# Fitting an antibody Fv to a PadR domain

A tyrosine on one helix of the target meets both chains of the starting antibody Fv, with a patch of lysines close by. That target is a transcription regulator PadR N-terminal domain-containing protein from Candidatus Bathyarchaeota archaeon. All structures and binding effects here are computed, and none has been tested experimentally.

Target sequence: MGLDDIISKFIANALTRVLILQTLSSGELLGGYHILKRITKTLNIRIKLSTFYTILKDMEMKGYINSISSDGKNRVYNITQKGKNALNLSKKYLKTKINDIISKTE

Starting Fv: VH: QVQLVQSGAEVKKPGSSVKVSCKASGGTSRNSIISWVRQAPGQGLEWMGGIILSYKFANYAQKFQGRVTITADESSAYMELSSLRSEDTAVYYCATSPDDYPDMEFQYWGQGTLVTVSS VL: DIQMTQSPSTLSASVGDRVTITCRASQNIYDDLAWYQQKPGKAPNLLIYKDSKLQTGVPSRFSGSGSGTEFTLTISSLQPDDLATYYCQQDYYPVTFGQGTKVEVK

Predicted starting complex, target first:
């Protein structure tokens, strides 16, 4: 199910870190652009380049992902064990909070 | 209106390098991707790679990895192709979609730069 | 890389004819398909993006359709100004073009 542009931007900004980890969870080595395209097309959402690459840099600095680069070749990323642990916890937490919001028990 | 203005034609010998510039103006986002696309005489279009101007993250087509280097400053992108061969004789275009999203639907094209590689 | 195969390579048509050009992707590219027109000595000109969206200023006789792996450019009634070479292009990951279709006068 697709979201309109305003809703898609909001959800993408809130969920980008989890979506990066989810995309890399197979252990596959992917370039930054490839990760971004997979996220945006599989989930029918849009993410600004500035938002995405700022988050990628931060996640690498914090040890959730690693990157490999060499001269003249594209930089690739993979998920770390810290990243896998964070993914599992984040998915459980977000599932609970989204269900609370949607249920509107009041 | 976005404009992409490229450096002039070049004649090069095999084994040398060429560096082509592309200056973007007229409302291009500094987070936009500038891509390089070449076309040999009578042939189709080949994407070589692209760069986000402000972050300077380059991405290259597999065919050109190791021979091409794409760099950028605030408003310009540069493509350097090394170890030139006669097969590299082509028109080299820069092209962009001028927002800061990752889509590469090339709305704006430079005028093209002819690079001729001859002995 | 994702290979894009156009057919036919050359197409002869008369003014007023309906022209159909096909493009096949080697894997699912969702709607990440654009069409370009190129006239001799000129840079390509974007016609269609996101499979079926008409670029501003492009005549309504141009239309795009398809999804996934098979895409079609249609010119409903060929005009003299439409005699050119046409390229499809995917930008799912990374960017590749079809080999082109030259439209000639019969």
């Amino acid at each position: 199910m697709g979201l309109d542009d305003i809703i898609s931007k909001f959800i993408a900004n809130a969920l980008t870190r989890v979506l990066i980890l989810q995309t890399l969870s197979s252990g596959e080595l992917l370039g930054g652009y490839h990760i971004l395209k997979r996220i945006t097309k599989t989930l029918n959402i849009r993410i600004k380049l500035s938002t995405f690459y700022t988050i990628l840099k931060d996640m690498e600095m914090k040890g959730y992902i690693n990157s490999i680069s060499s001269d003249g070749k594209n930089r690739v990323y993979n998920i770390t064990q810290k990243g896998k642990n964070a993914l599992n916890l984040s998915k459980k937490y977000l599932k609970t909070k989204i269900n609370d919001i949607i249920s509107k028990t009041e | 209106q976005v404009q992409l203005v490229q450096s002039g034609a070049e004649v090069k010998k095999p084994g040398s390098s060429v560096k082509v510039s592309c200056k973007a103006s007229g409302g291009t986002s500094r987070n936009s991707i500038i891509s390089w696309v070449r076309q040999a005489p009578g042939q189709g279009l080949e994407w070589m790679g692209g760069i986000i101007l402000s972050y300077k993250f380059a991405n290259y087509a597999q065919k050109f990895q190791g021979r091409v280097t794409i760099t950028a400053d605030e408003s310009s992108a540069y493509m350097e192709l090394s170890s030139l061969r006669s097969e590299d004789t082509a028109v080299y275009y820069c092209a962009t979609s001028p927002d800061d999203y990752p889509d590469m639907e090339f709305q704006y094209w430079g005028q093209g730069t002819l690079v001729t590689v001859s002995s | 890389d994702i290979q894009m195969t156009q057919s036919p390579s050359t197409l002869s048509a008369s003014v007023g004819d309906r022209v159909t050009i096909t493009c096949r992707a080697s894997q699912n590219i969702y709607d990440d398909l654009a069409w370009y027109q190129q006239k001799p000595g000129k840079a390509p000109n974007l016609l269609i993006y996101k499979d079926s969206k008409l670029q501003t200023g492009v005549p309504s006789r141009f239309s795009g359709s398809g999804s996934g792996t098979e895409f079609t450019l249609t010119i409903s009634s060929l005009q003299p100004d439409d005699l050119a070479t046409y390229y499809c292009q995917q930008d799912y990951y990374p960017v590749t073009f079809g080999q082109g279709t030259k439209v000639e006068v019969k």

H: and L: mark the binder's heavy and light chains, while target residues, such as that tyrosine, Y33, have no prefix. Numbering is sequential along each chain. Each round modifies the template, the best design so far.

## Round 1: H:F57→D

In CDR-H2, H:F57 rests against Y53 and K57. As far as predicted binding goes, aspartate here is about neutral, and the template stays. H:D57 packs and hydrogen-bonds with Y53, which may offset losing K57 and the framework contacts with G72.

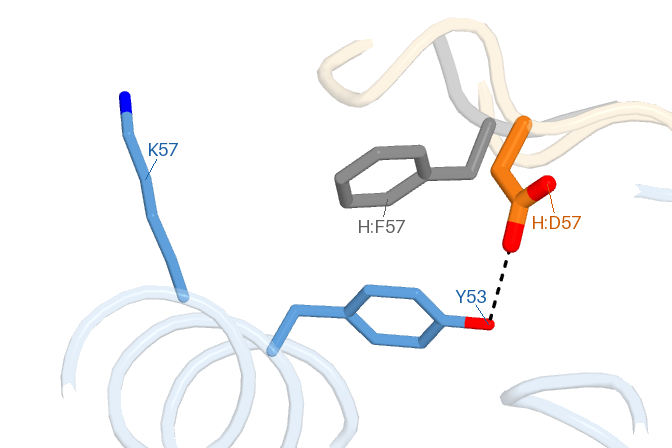
H:F57→D beside Y53 and K57, with the old side chain gray, the new one orange and target residues blue. Throughout, dashed lines are the polar contacts of just the one model drawn; a bond that most other predictions lack is treated as absent in the text.

## Round 2: H:M104→N and L:Y30→L

H:M104 in CDR-H3 lies against Y33, and L:Y30 in CDR-L1 against K41. The variant's predicted affinity comes out behind the template's. The asparagine hydrogen-bonds to Y33, the leucine only grazes K41, and light-chain salt bridges to K37 and K41 are lost. Reduced packing at either position could be responsible.

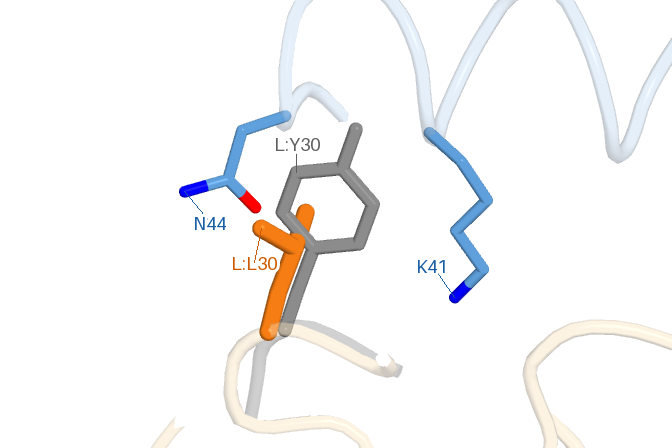
L:Y30→L near K41 and N44, with the old binder laid onto the new pose.

## Round 3: H:Y55→D and H:D99→P

H:Y55 in CDR-H2 contacts S50 and hydrogen-bonds to T54, while H:D99 in CDR-H3 just brushes R46. Following these replacements, the modelled complex is about equally stable, so neither is adopted. H:D55 forms a salt bridge with K57, and the proline makes no lasting contact. The new charge pair may balance losses that include H:Y101's packing.

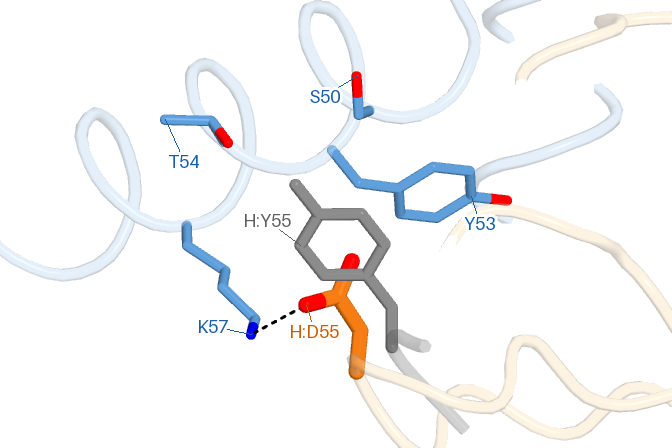
H:Y55→D with S50, Y53, T54 and K57.

## Round 4: H:D103→E and H:M104→F

In CDR-H3, H:D103 forms a salt bridge with R46, and H:M104 leans on Y33. On this prediction, the pair would make binding much weaker. The variant cannot be placed reliably on the target, so its contacts are unknown. Enlarging adjacent side chains may crowd the loop.

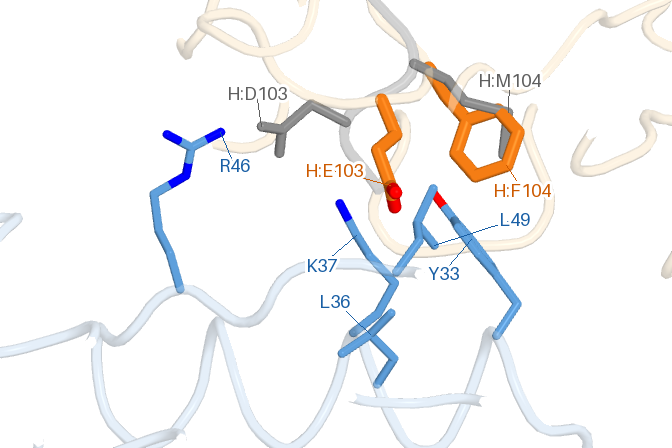
H:D103→E and H:M104→F laid onto the earlier design's pose, near Y33, K37 and R46.

## Round 5: H:D100→Y and L:Y92→L

H:D100 in CDR-H3 contacts K48 and shares a backbone hydrogen bond with L49; L:Y92 in CDR-L3 lies along K37 and K41. For modelled binding, the combination is detrimental. H:Y100 keeps the backbone bond but leaves K48, and L:L92 reaches only K41. These losses may outweigh a new salt bridge between H:D103 and K41.

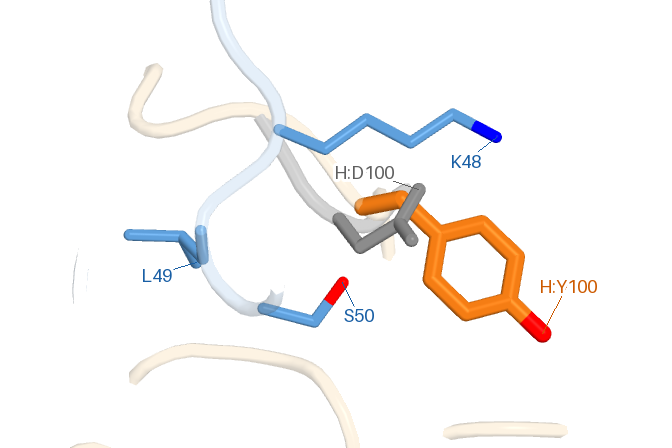
H:D100→Y beside K48, L49 and S50.

## Round 6: H:M104→E

The methionine against Y33 now changes alone. In computed affinity, this variant trails the template. Glutamate only skims Y33 and K37, and heavy-chain contacts with T54 and G72 disappear. Despite the nearby lysine, this position seems to favor nonpolar packing over charge.

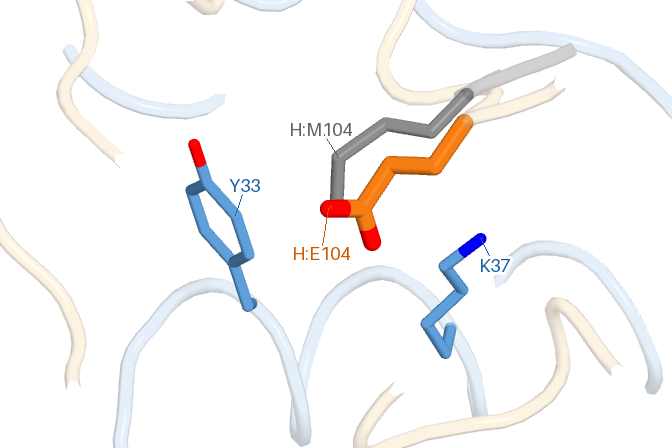
H:M104→E beside Y33 and K37.

## Round 7: H:F57→Y and H:Y101→G

H:F57 touches Y53 and K57, while H:Y101 in CDR-H3 covers R46, I47 and K48. After both replacements, the complex is predicted to be about as stable, and the template is unchanged. H:Y57 holds on to Y53, glycine makes little contact, and H:P102 moves from Y33 to R46. The ring of H:Y101 appears dispensable despite its broad contact.

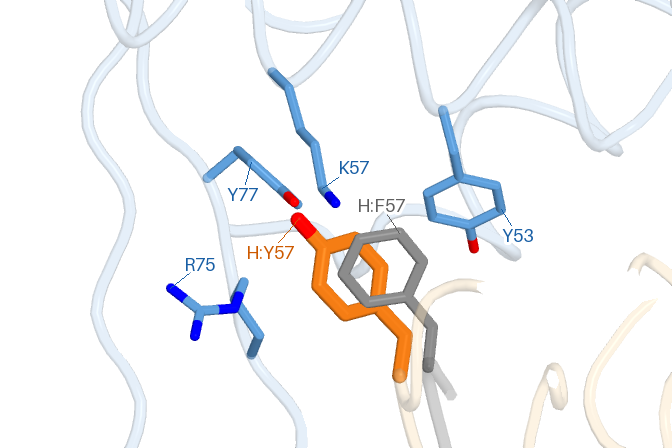
H:F57→Y with Y53, K57, R75 and Y77.

## Round 8: H:A58→T

H:A58 in CDR-H2 scarcely reaches N74. Threonine is predicted to make binding stronger, and this variant becomes the template. H:T58 has equally faint contact with N74, so the contacts do not explain the gain.

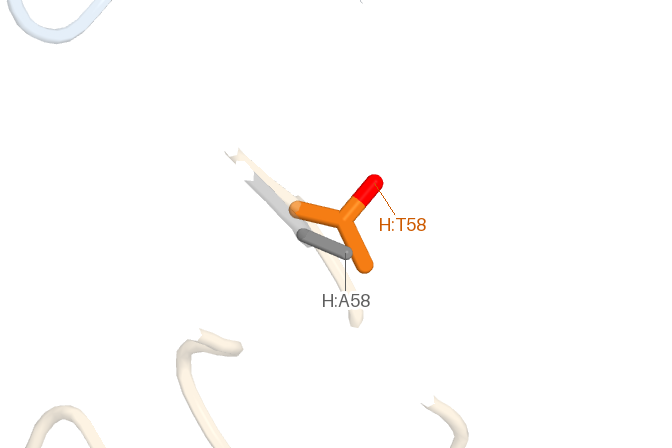
H:A58→T, with no target residue close enough to draw.

## Round 9: L:Y30→R and L:Y93→G

L:Y30 rests on K41, and L:Y93 in CDR-L3 on Y33 and H34. The expected effect on binding is detrimental. Arginine hydrogen-bonds to the backbone of K41, and glycine's backbone to K37, but the aromatic packing goes, as do some light-chain salt bridges. Losing the rings or adding positive charge near lysines could each cost something.

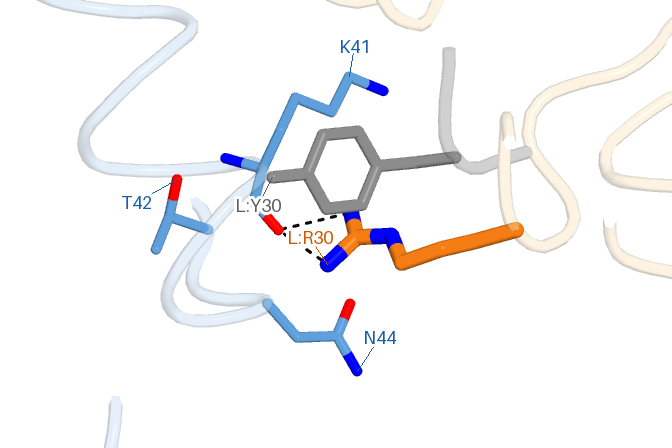
L:Y30→R near K41, T42 and N44.

## Round 10: H:F57→Y and H:Y101→D

H:F57 again starts against Y53 and K57, and H:Y101 against R46, I47 and K48. The variant's predicted affinity comes out ahead, and both replacements join H:T58 in the template. H:Y57 packs against Y53, while H:D101 merely brushes L49. Elsewhere, H:N31 gains packing with S50, H:I33 with Y33 and H:Y55 with Y53, although H:P102 loses some. The binder may settle differently, with the added acid suiting a basic neighborhood.

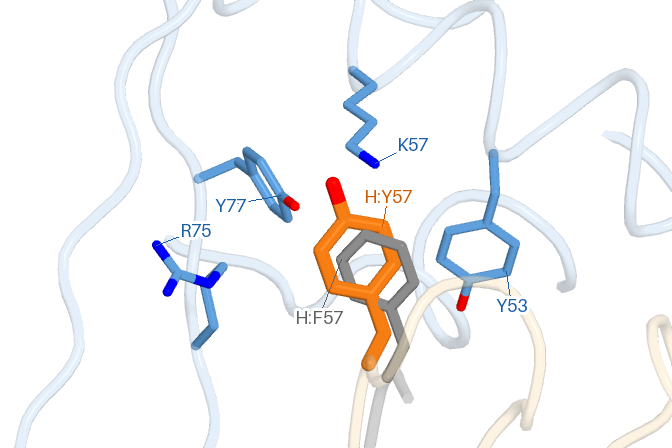
H:F57→Y among Y53, K57, R75 and Y77.

## Round 11: L:Y93→G

This time only the ring against Y33 and H34 is replaced. The modelled complex is less stable. Glycine hardly reaches Y33, and the backbones of H:P102 and H:M104 lose their hydrogen bonds to it. L:Y93 probably helps seat Y33 between the two chains.

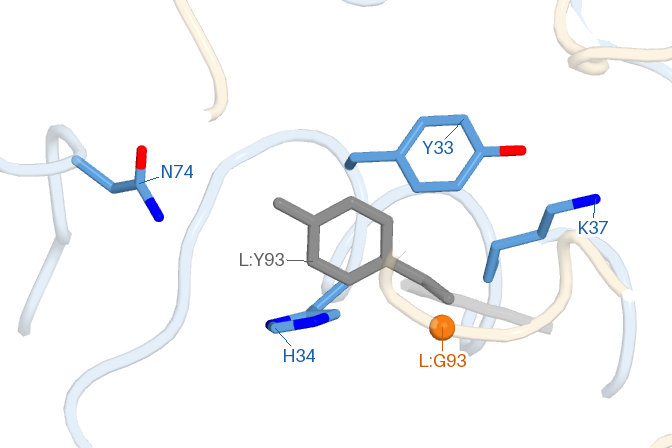
L:Y93→G with Y33, H34, K37 and N74.

## Round 12: H:D101→Y

H:D101, in glancing contact with L49, returns to tyrosine. On this prediction, the reversal would weaken binding. The ring regains R46, I47 and K48, but hydrogen bonds from H:Y55 to T54 and from the H:D100 side chain to L49 are lost. This isolates a benefit of H:D101 in this template, perhaps because it lets other residues fit better.

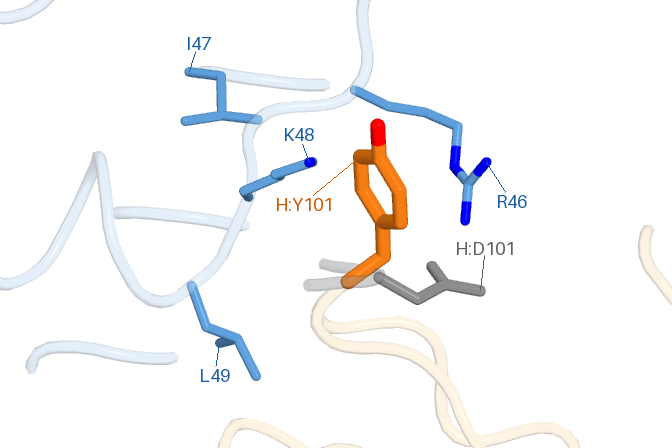
H:D101→Y beside R46, I47, K48 and L49.

## Round 13: H:Y57→D

H:Y57 sits against Y53. Where predicted binding is concerned, the replacement is detrimental. Aspartate packs and hydrogen-bonds with Y53, but H:Y55 loses its hydrogen bonds to S50 and T54. Since aspartate is about neutral in round 1, its cost seems to depend on the residue it replaces or on the surrounding template.

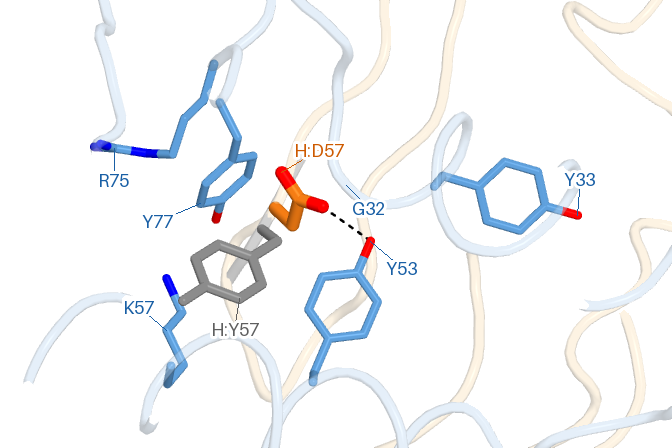
H:Y57→D with nearby residues including Y33, Y53 and K57.

## Round 14: H:D100→E and H:P102→L

H:D100 now contacts K48 and hydrogen-bonds with L49 and S50, while the H:P102 backbone bonds to Y33. The variant's computed affinity falls far behind the template's. No trustworthy bound arrangement emerges. A longer acid or the loss of proline's rigidity could disrupt CDR-H3, but their effects cannot be separated.

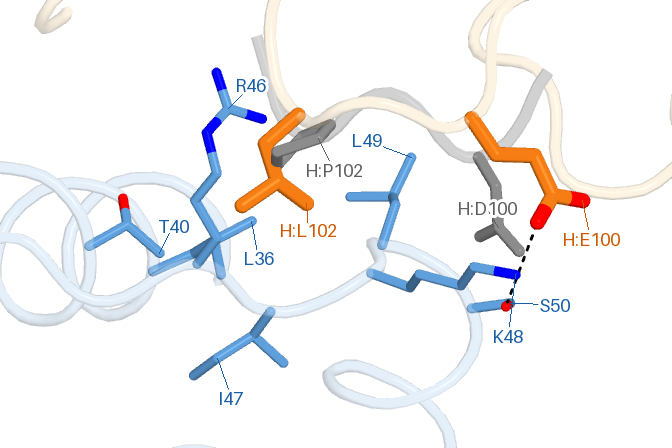
H:D100→E and H:P102→L near L36, K48, L49 and S50.

## Round 15: H:T28→S and H:M104→E

H:T28 in CDR-H1 has no persistent target contact; H:M104 meets Y33 through packing and a backbone hydrogen bond. With both replaced, the predicted complex is less stable. Serine stays out of the interface. Glutamate still lies against Y33, but the backbone bond goes, as does L:D91's hold on Y33. Round 6 makes glutamate the likelier cause.

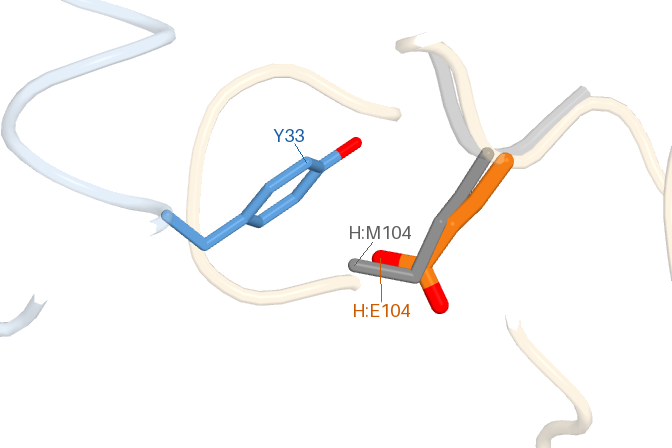
H:M104→E beside Y33.

## Round 16: H:L53→P

H:L53 in CDR-H2 does not consistently reach the target. Proline is predicted to leave binding about the same, so the template stands. It makes no steady contact either, and the loop apparently tolerates its constraint.

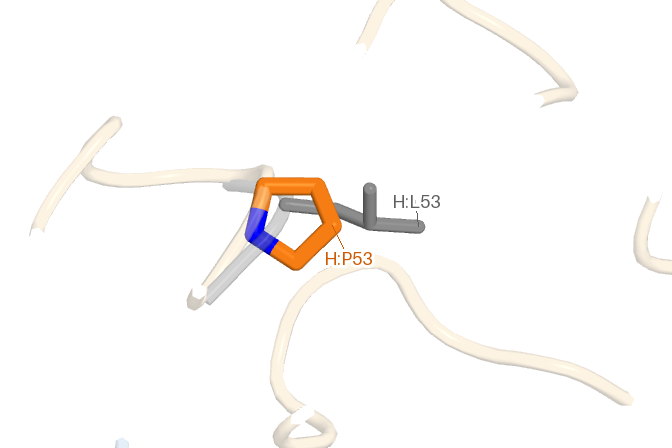
H:L53→P, with no target residue near enough to show.

## The resulting design and what the target wants

Best design: VH: QVQLVQSGAEVKKPGSSVKVSCKASGGTSRNSIISWVRQAPGQGLEWMGGIILSYKYTNYAQKFQGRVTITADESSAYMELSSLRSEDTAVYYCATSPDDDPDMEFQYWGQGTLVTVSS VL: DIQMTQSPSTLSASVGDRVTITCRASQNIYDDLAWYQQKPGKAPNLLIYKDSKLQTGVPSRFSGSGSGTEFTLTISSLQPDDLATYYCQQDYYPVTFGQGTKVEVK

It carries H:A58→T, H:F57→Y and H:Y101→D. Its predicted binding is far better than the starting Fv's, with moderate confidence in the modelled interface.

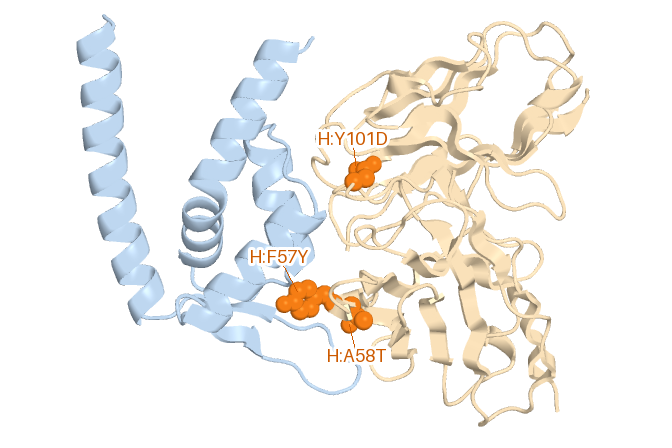
The final complex, with the target pale blue, the binder pale orange and side chains that differ from the start as orange spheres.

The predictions favor enclosing Y33 with a flexible nonpolar side chain at H:M104 and an aromatic ring at L:Y93, both supported by single replacements. Around K37 and K41, the favored model places acids at H:D103, L:D31, L:D32 and L:D91, with tyrosine packing from L:Y30 and L:Y92, though none of these is tested alone.

Along R46 to S50, the models favor a short hydrogen-bonding acid at H:D100 and proline at H:P102, tested there as a pair, and aspartate over tyrosine at H:D101. Near Y53 they favor a ring at H:Y57, without establishing that tyrosine beats phenylalanine, and threonine at H:T58 for reasons that remain unclear.

The predictions argue against glutamate in place of H:M104, stripping the light chain's contacting rings, and enlarging CDR-H3's contacting residues in pairs. They also warn against choosing a side chain for its own contacts alone, since its neighbors may lose more than it gains.